A lone tryptophan sits in one of the target's helices, among the hydrophobic and polar side chains that make up the binding site. The target is a CdiI immunity protein domain-containing protein from Alteromonadales, and the binder is a nanobody. Nothing here has been made or tested: structures and outcomes alike are predictions.

Target sequence: MNRLQALNEIINFGSNLELAAIRIHEFPFDTDEELITINRHHVEKVLKMFISGEISDEQVEQWANFIEGREDLNYDVFGNLIYILANPVLEGKLSISKARKFLDAI

Starting nanobody: QVQLQESGGGLVQPGGSLRLSCSASGSIFSIFKMGWYRQALGKQRELVANINSNGAKAYIDSVKGRFTISRDNAKNMVYLQMNSLKPEDTAVYFCNARAFSFSSFGSTDDYWGQGTQVTVSS

In silico complex, binder last:
Amino acid sequence: MNRLQALNEIINFGSNLELAAIRIHEFPFDTDEELITINRHHVEKVLKMFISGEISDEQVEQWANFIEGREDLNYDVFGNLIYILANPVLEGKLSISKARKFLDAI
Amino acid sequence: QVQLQESGGGLVQPGGSLRLSCSASGSIFSIFKMGWYRQALGKQRELVANINSNGAKAYIDSVKGRFTISRDNAKNMVYLQMNSLKPEDTAVYFCNARAFSFSSFGSTDDYWGQGTQVTVSS
Repeated sequence: MNRLQALNEIINFGSNLELAAIRIHEFPFDTDEELITINRHHVEKVLKMFISGEISDEQVEQWANFIEGREDLNYDVFGNLIYILANPVLEGKLSISKARKFLDAI
Repeated sequence: QVQLQESGGGLVQPGGSLRLSCSASGSIFSIFKMGWYRQALGKQRELVANINSNGAKAYIDSVKGRFTISRDNAKNMVYLQMNSLKPEDTAVYFCNARAFSFSSFGSTDDYWGQGTQVTVSS
């Protein structure tokens, strides 16, 4: 599994997520390349998975913090939403009603 | 594993300034979300500020404009510049490192320093 494959598995909550989470730490952070841009489909999938109960609010927080911590991911279009999801202590715990509102707004 | 050590606490008058430092050793520092928490006597520990590995910062409302969190990944250091200090800022300040994991090995691992006392009194 290469860096791009690992990034895609993590940002998409793919079936190989646990392997990708281990593998991603084996790659150097030193890159000038933005390999992936976070798009509407990434955000929609995560919010829908939370609403359906497939993932917890803690897993959404983990996903958002991973995105904020990567130099090779561009999340500018969704910067405010990613900040909110990454900081539930400050912005409030994610609820199904909040997640539905976020889905309507994107 | 990460070991954290705070320094820079002390006694200061209202309106004064302090700079807290946190030294980290052990695991890869650059992957952690770093933070400062405080605990006043008889109260629960509360978040003050955090900073993600790419420099994204967040603060509680009561310290915005007065406190600044920063990090130096090359030196494994986190700082909290505290200006315009008030008596209500009196607390033990703790450095925190939080790793986020997607694996079943654990959800989130928090590492804490021993704390440094900040006392704001006339």

Numbering runs sequentially along each chain, not by an antibody scheme. At the start, the binder's Phe102, in CDR3, rests against the target's Trp63 and its neighbors. CDR2 hydrogen-bonds around target Glu68, while CDR1 supplies Lys33, which bonds to target Asn65, Ala86 and Asn87. Each trial alters the best design so far, called the template.

## Trial 1: Y59V

Carrying Y59V, the modelled complex appears less stable than the template. The binder's Tyr59, in CDR2, only grazes target Leu90, yet the valine variant cannot be placed reliably on the target. So faint a contact hardly explains the loss, and the ring may instead support the nanobody itself.

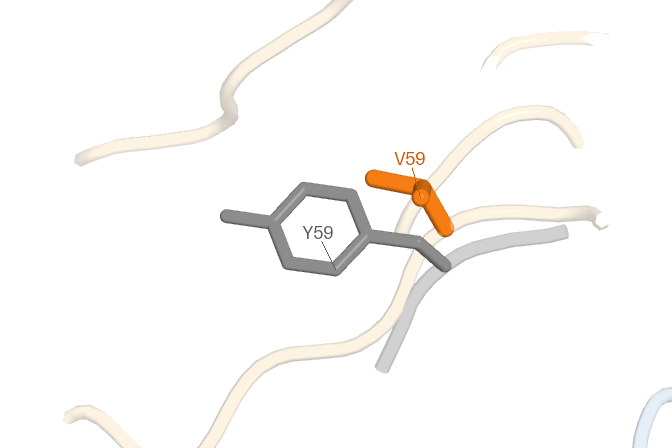
Close-up of Y59V, with the old side chain gray and the new one orange; target residues, blue in other close-ups, are too distant to draw. Throughout, dashed lines are the polar contacts of just the one model drawn; the description keeps to bonds found in a majority of the models.

## Trial 2: A58E, F102Y and S104P

If A58E, F102Y and S104P are engineered into this binder, the target is expected to find it a far looser partner. In the template, Ala58 lies against target Tyr83, Phe102 occupies the patch around target Trp63, and Ser104 brushes target Glu18. The variant has no dependable pose. Added charge, a buried hydroxyl or a stiffened loop could each be responsible.

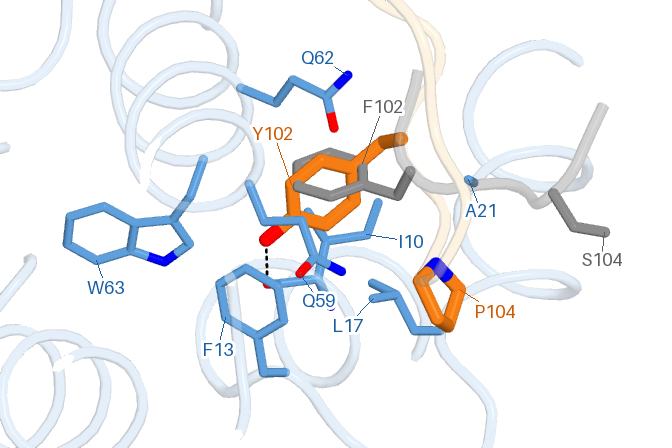
F102Y and S104P, with target residues including Ile10, Leu17, Gln62 and Trp63.

## Trial 3: I31M, F100I and S107K

When I31M, F100I and S107K are applied, binding is predicted to strengthen, and this becomes the template. In CDR1, Met31 keeps isoleucine's contact with target Phe29 and also reaches His25, plausibly because it is longer and more flexible. In CDR3, Ile100 only skims the helix where Phe100 pressed on target Glu61, Gln62 and Asn65. Lys107 retains serine's backbone bond to target Gln62.

Elsewhere, binder Lys33 gains a salt bridge to target Glu68. No single change can claim the improvement.

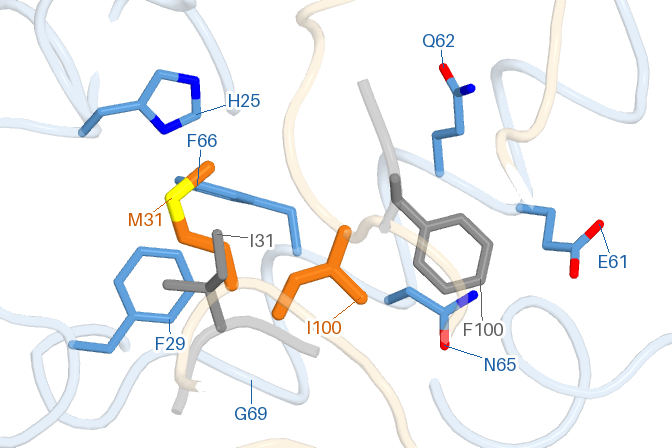
F100I and I31M, with target residues including His25, Phe29, Gln62 and Phe66.

## Trial 4: N54D

N54D, when placed in the template, shifts predicted binding unfavorably. The binder's Asn54, in CDR2, bonds to the backbone of target Glu68. Aspartate bonds to target Tyr75 instead, and binder Lys33 loses its salt bridge. A negative charge lying against the target's Glu68 is a likely cost.

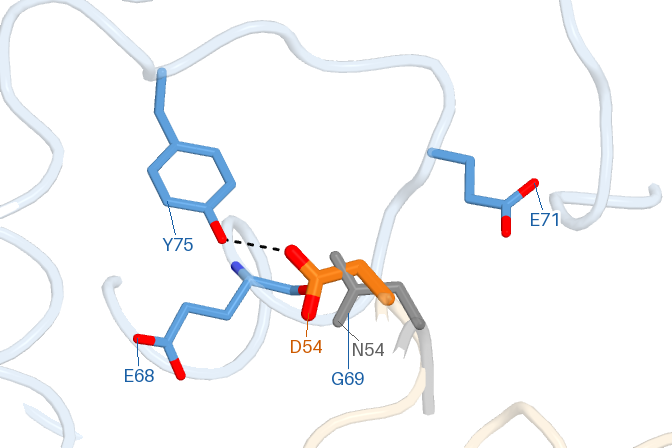
N54D beside target Glu68, Gly69, Glu71 and Tyr75.

## Trial 5: S30E, N52G and T108S

Computed binding after S30E, N52G and T108S is far worse than the template's, with no trustworthy pose. The binder's Ser30 and Thr108 make only glancing contacts, whereas its Asn52 hydrogen-bonds to target Glu68 and the backbone of Asn65. That makes the glycine the main suspect, although this trial cannot separate the changes.

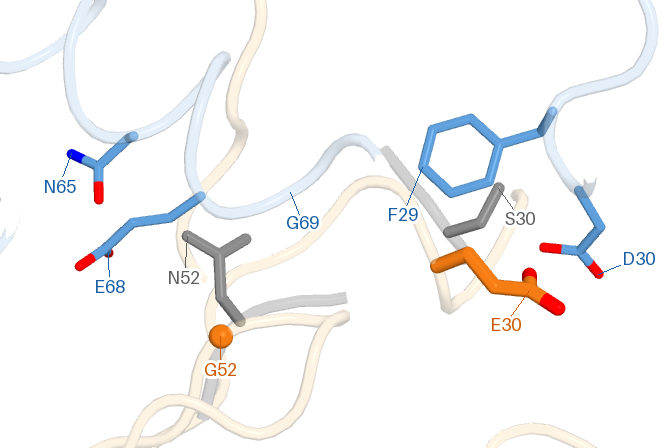
N52G and S30E, with target Phe29, Asp30, Asn65, Glu68 and Gly69.

## Trial 6: N52Y, F102M and F105H

If I had to sum up the prediction for N52Y, F102M and F105H in a word, it'd be worse, and by a wide margin. Besides the Asn52 amide, the binder gives up the Phe102 ring beside target Trp63 and the Phe105 ring against target Phe13, Leu17 and Glu18. No convincing arrangement emerges. Flexible methionine and polar histidine may cover this largely hydrophobic surface poorly, but neither is tried alone.

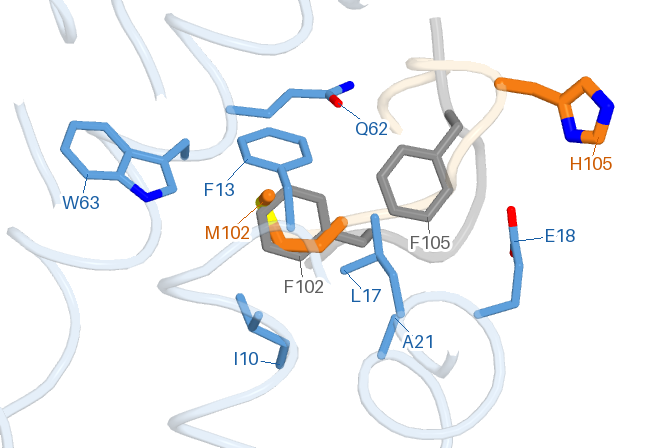
F102M and F105H, with target residues including Phe13, Leu17, Glu18 and Trp63.

## Trial 7: N52G

Carrying N52G alone, the modelled complex appears far less stable than the template, and its geometry is uncertain. This change is therefore enough to produce a loss like that in trial 5. Glycine has no side chain to bond with target Asn65 and Glu68, and it may also loosen CDR2.

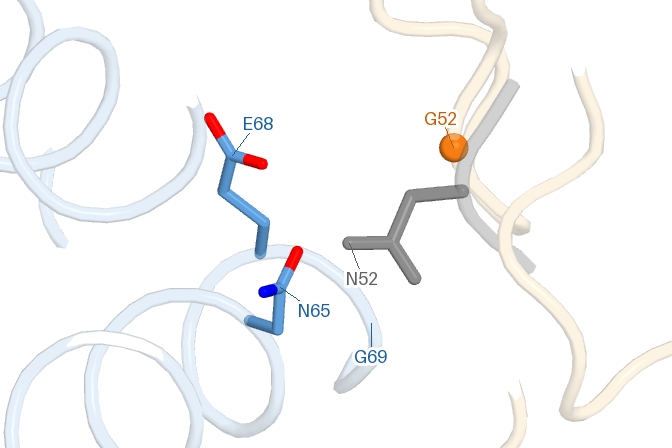
N52G beside target Asn65, Glu68 and Gly69.

## Trial 8: G55R

If G55R is engineered into this binder, the target is predicted to find it a tighter partner, so the change joins the template. The binder's Gly55, in CDR2, has no lasting contact. Arginine stretches along target Tyr75 and hydrogen-bonds to the backbone of target Ile67, Arg70 and Leu73.

Its guanidinium group is rich in hydrogen bond donors, a good match for exposed backbone carbonyls where a helix ends. That apparently outweighs losses elsewhere, including the salt bridge from binder Lys33.

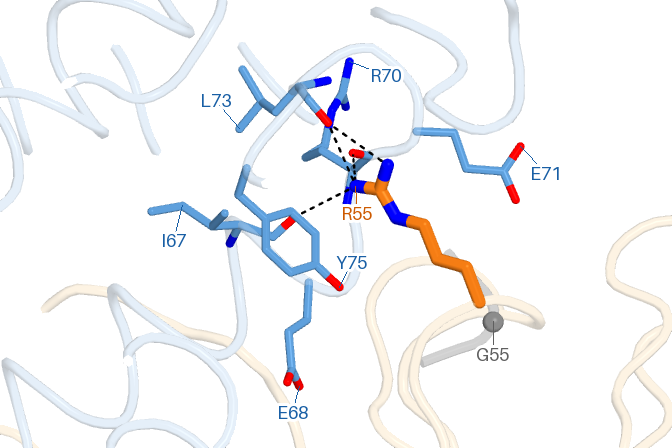
G55R, with the old binder laid onto the new pose, near target residues including Ile67, Arg70, Leu73 and Tyr75.

## Trial 9: S30F

When S30F is applied, binding is expected to weaken. Both serine and phenylalanine at this CDR1 position lean on target Phe29, so the ring finds no new partner. Meanwhile binder Arg55 loses its bonds to target Ile67 and Arg70, though the Lys33 salt bridge returns. The extra bulk may nudge CDR2 out of place.

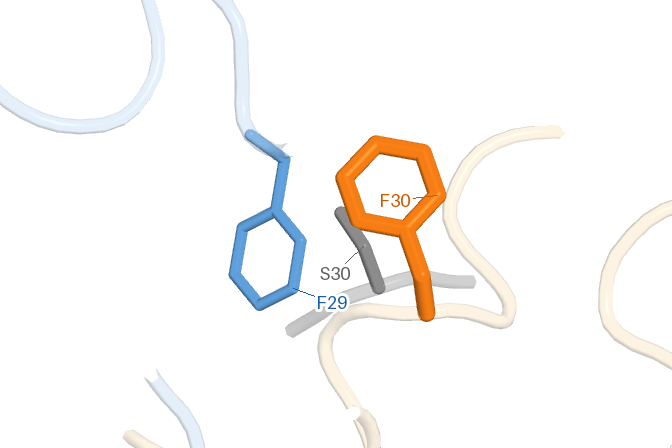
S30F beside target Phe29.

## Trial 10: A56G, Y59L and S104D

A56G, Y59L and S104D, when placed in the template, shift computed binding unfavorably. Without its methyl group, binder position 56 scarcely reaches target Glu68. Leu59 loses tyrosine's faint touch on target Leu90, and the binder's Asp104 stays peripheral, like the serine it replaces. Lost packing may contribute, as may the removal of Tyr59, which also hurts in trial 1.

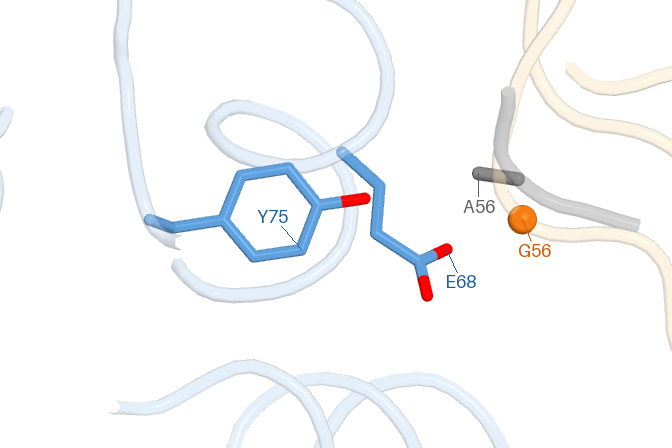
A56G beside target Glu68 and Tyr75.

## Trial 11: I28L, N50S and R55Y

Predicted binding after I28L, N50S and R55Y is far worse than the template's. On the binder, Leu28 loses a marginal contact with target His25, and the shorter Ser50 drops asparagine's bond to target Asn87. Tyr55 keeps none of arginine's contacts, and Asn52 loses its hydrogen bonds too. The damage seems spread across CDR2, with no single culprit isolated.

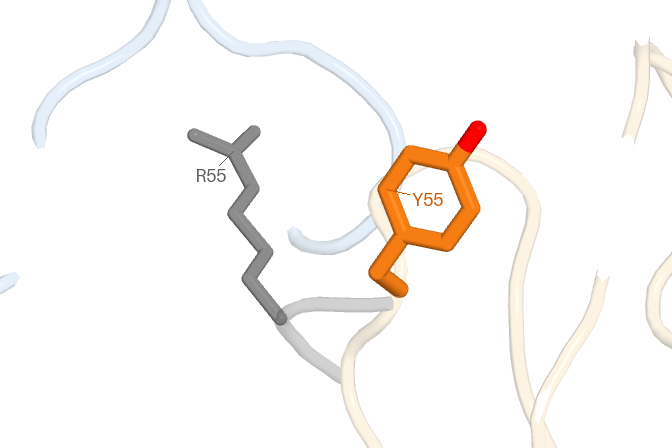
R55Y, with the old binder laid onto the new pose and no target residue near enough to draw.

## Trial 12: F29S

In a word, the prediction for F29S is better, and the template takes it on. This is the binder's own Phe29, in CDR1, and neither it nor the serine steadily touches the target. Elsewhere, binder Met31 gains packing against target Phe66 and the Ala99 backbone bonds to target Gln62, while binder Asn50 and Lys107 lose hydrogen bonds. These trades do not clearly explain the gain, which may come from the loops settling differently.

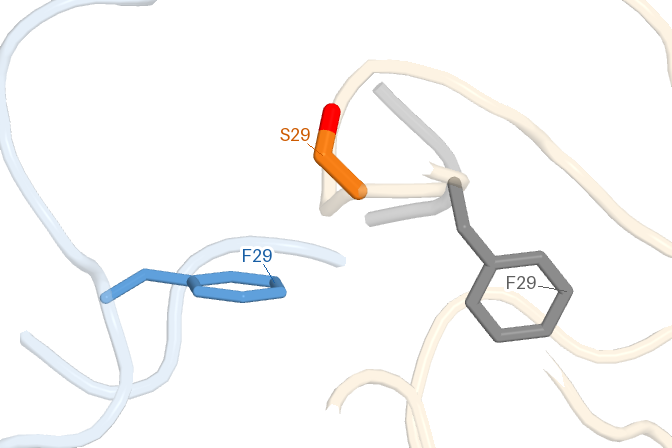
The binder's F29S, shown with the target's Phe29.

## Trial 13: R55G, I100F and S101N

Carrying R55G, I100F and S101N, the modelled complex appears far less stable than the template. Gly55 abandons arginine's hold on target Arg70, Leu73 and Tyr75. The binder's Ile100 by now fits against target Gln62, Asn65 and Phe66, and phenylalanine misses Asn65. Asn101 loses serine's backbone bond to target Gln62, and the whole binder shifts. Given trial 8, removing arginine probably accounts for part of the loss.

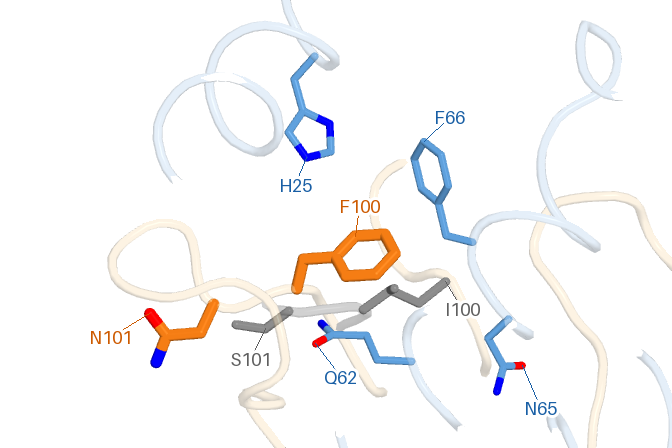
I100F and S101N, with target His25, Gln62, Asn65 and Phe66.

## Trial 14: K33Y

If K33Y is engineered into this binder, the target is expected to find it a much looser partner. Tyrosine still touches target Asn65 and bonds to Asn87, but lacks lysine's hydrogen bonds to target Asn65 and the Ala86 backbone. Lysine's flexible, charged tip can donate in several directions, which a hydroxyl on a rigid ring presumably cannot match. New CDR3 contacts do not make up the difference.

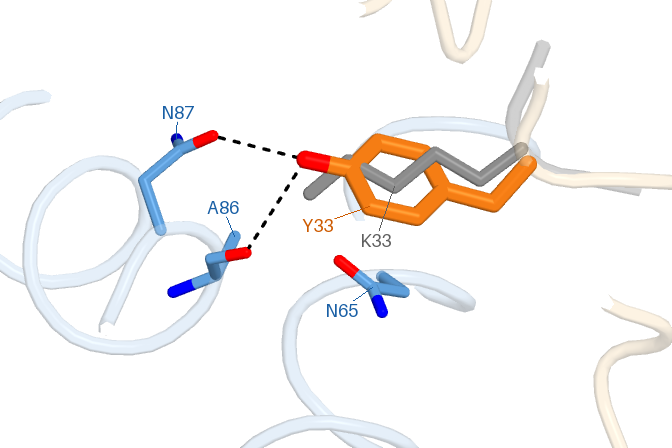
K33Y beside target Asn65, Ala86 and Asn87.

## Trial 15: M31I, A56L and I100F

When M31I, A56L and I100F are applied, binding is predicted to weaken sharply. The binder's Ile31 loses methionine's contacts with target His25 and Phe66, Leu56 meets target Glu68 just as alanine does, and Phe100 again misses target Asn65. The binder also changes position. Since two changes from trial 3 are reversed, the result supports Met31 and Ile100, but the bulkier leucine could share the blame.

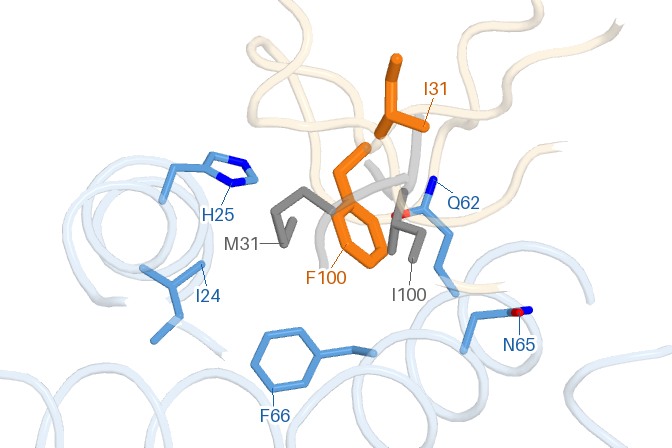
I100F and M31I, with target Ile24, His25, Gln62, Asn65 and Phe66.

## Trial 16: R98Q

R98Q, when placed in the template, leaves predicted binding about where it was, and it is not adopted. Neither side chain at this CDR3 position holds a contact with the target, which probably explains the tolerance. The neighboring Ala99 loses its backbone bond to target Gln62 at little apparent cost.

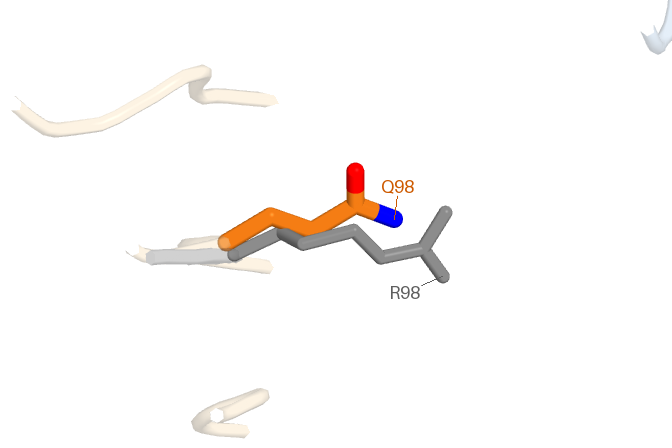
R98Q, with no target residue close enough to draw.

## Trial 17: N52Y

Computed binding after N52Y is far worse than the template's. The binder's Asn52 both nestles against and hydrogen-bonds to target Asn65 and Glu68, while the tyrosine variant finds no reliable pose. With glycine and tyrosine both faring badly, the position seems to need a compact polar group.

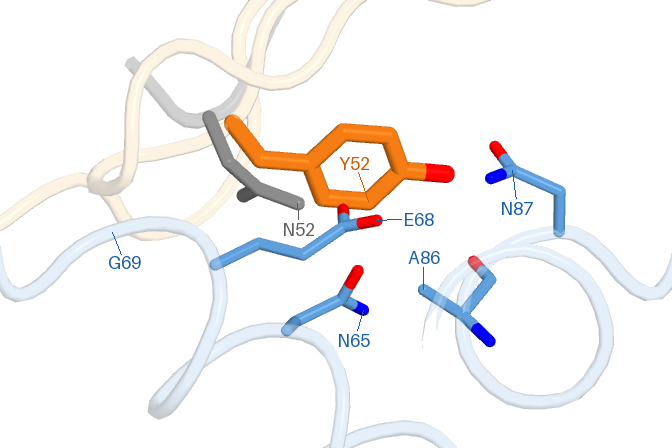
N52Y, with the variant laid onto the earlier design's pose, near target residues including Asn65, Glu68 and Asn87.

## What this target wants

The best design comes from trial 12. It carries F29S, I31M, G55R, F100I and S107K, and is predicted to bind far better than the start, with a confidently modelled interface.

Final nanobody: QVQLQESGGGLVQPGGSLRLSCSASGSISSMFKMGWYRQALGKQRELVANINSNRAKAYIDSVKGRFTISRDNAKNMVYLQMNSLKPEDTAVYFCNARAISFSSFGKTDDYWGQGTQVTVSS

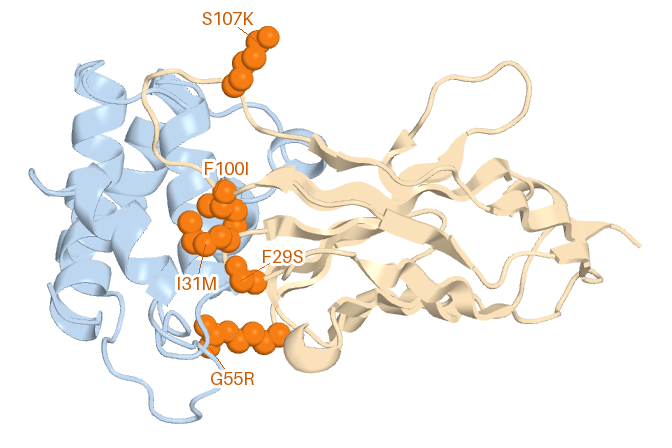
The whole final complex, with the target pale blue, the binder pale orange and side chains that differ from the start as orange spheres.

The predictions favor well-placed hydrogen bond donors on the binder: Lys33 for target Asn65, Ala86 and Asn87, a compact Asn52 for target Asn65 and Glu68, and a long Arg55 for the target backbone at Arg70 and Leu73. Single changes support each of these, as well as serine over phenylalanine at binder position 29 and tyrosine over valine at 59.

They also favor hydrophobic cover around target Trp63 and Phe66, supplied by the binder's flexible Met31, branched Ile100 and aromatic Phe102. That evidence is weaker, because those positions change only alongside others.

On the binder, the predictions argue against a negative charge at 54, aromatic bulk at 30, 33 or 52, and removing the side chain at 52.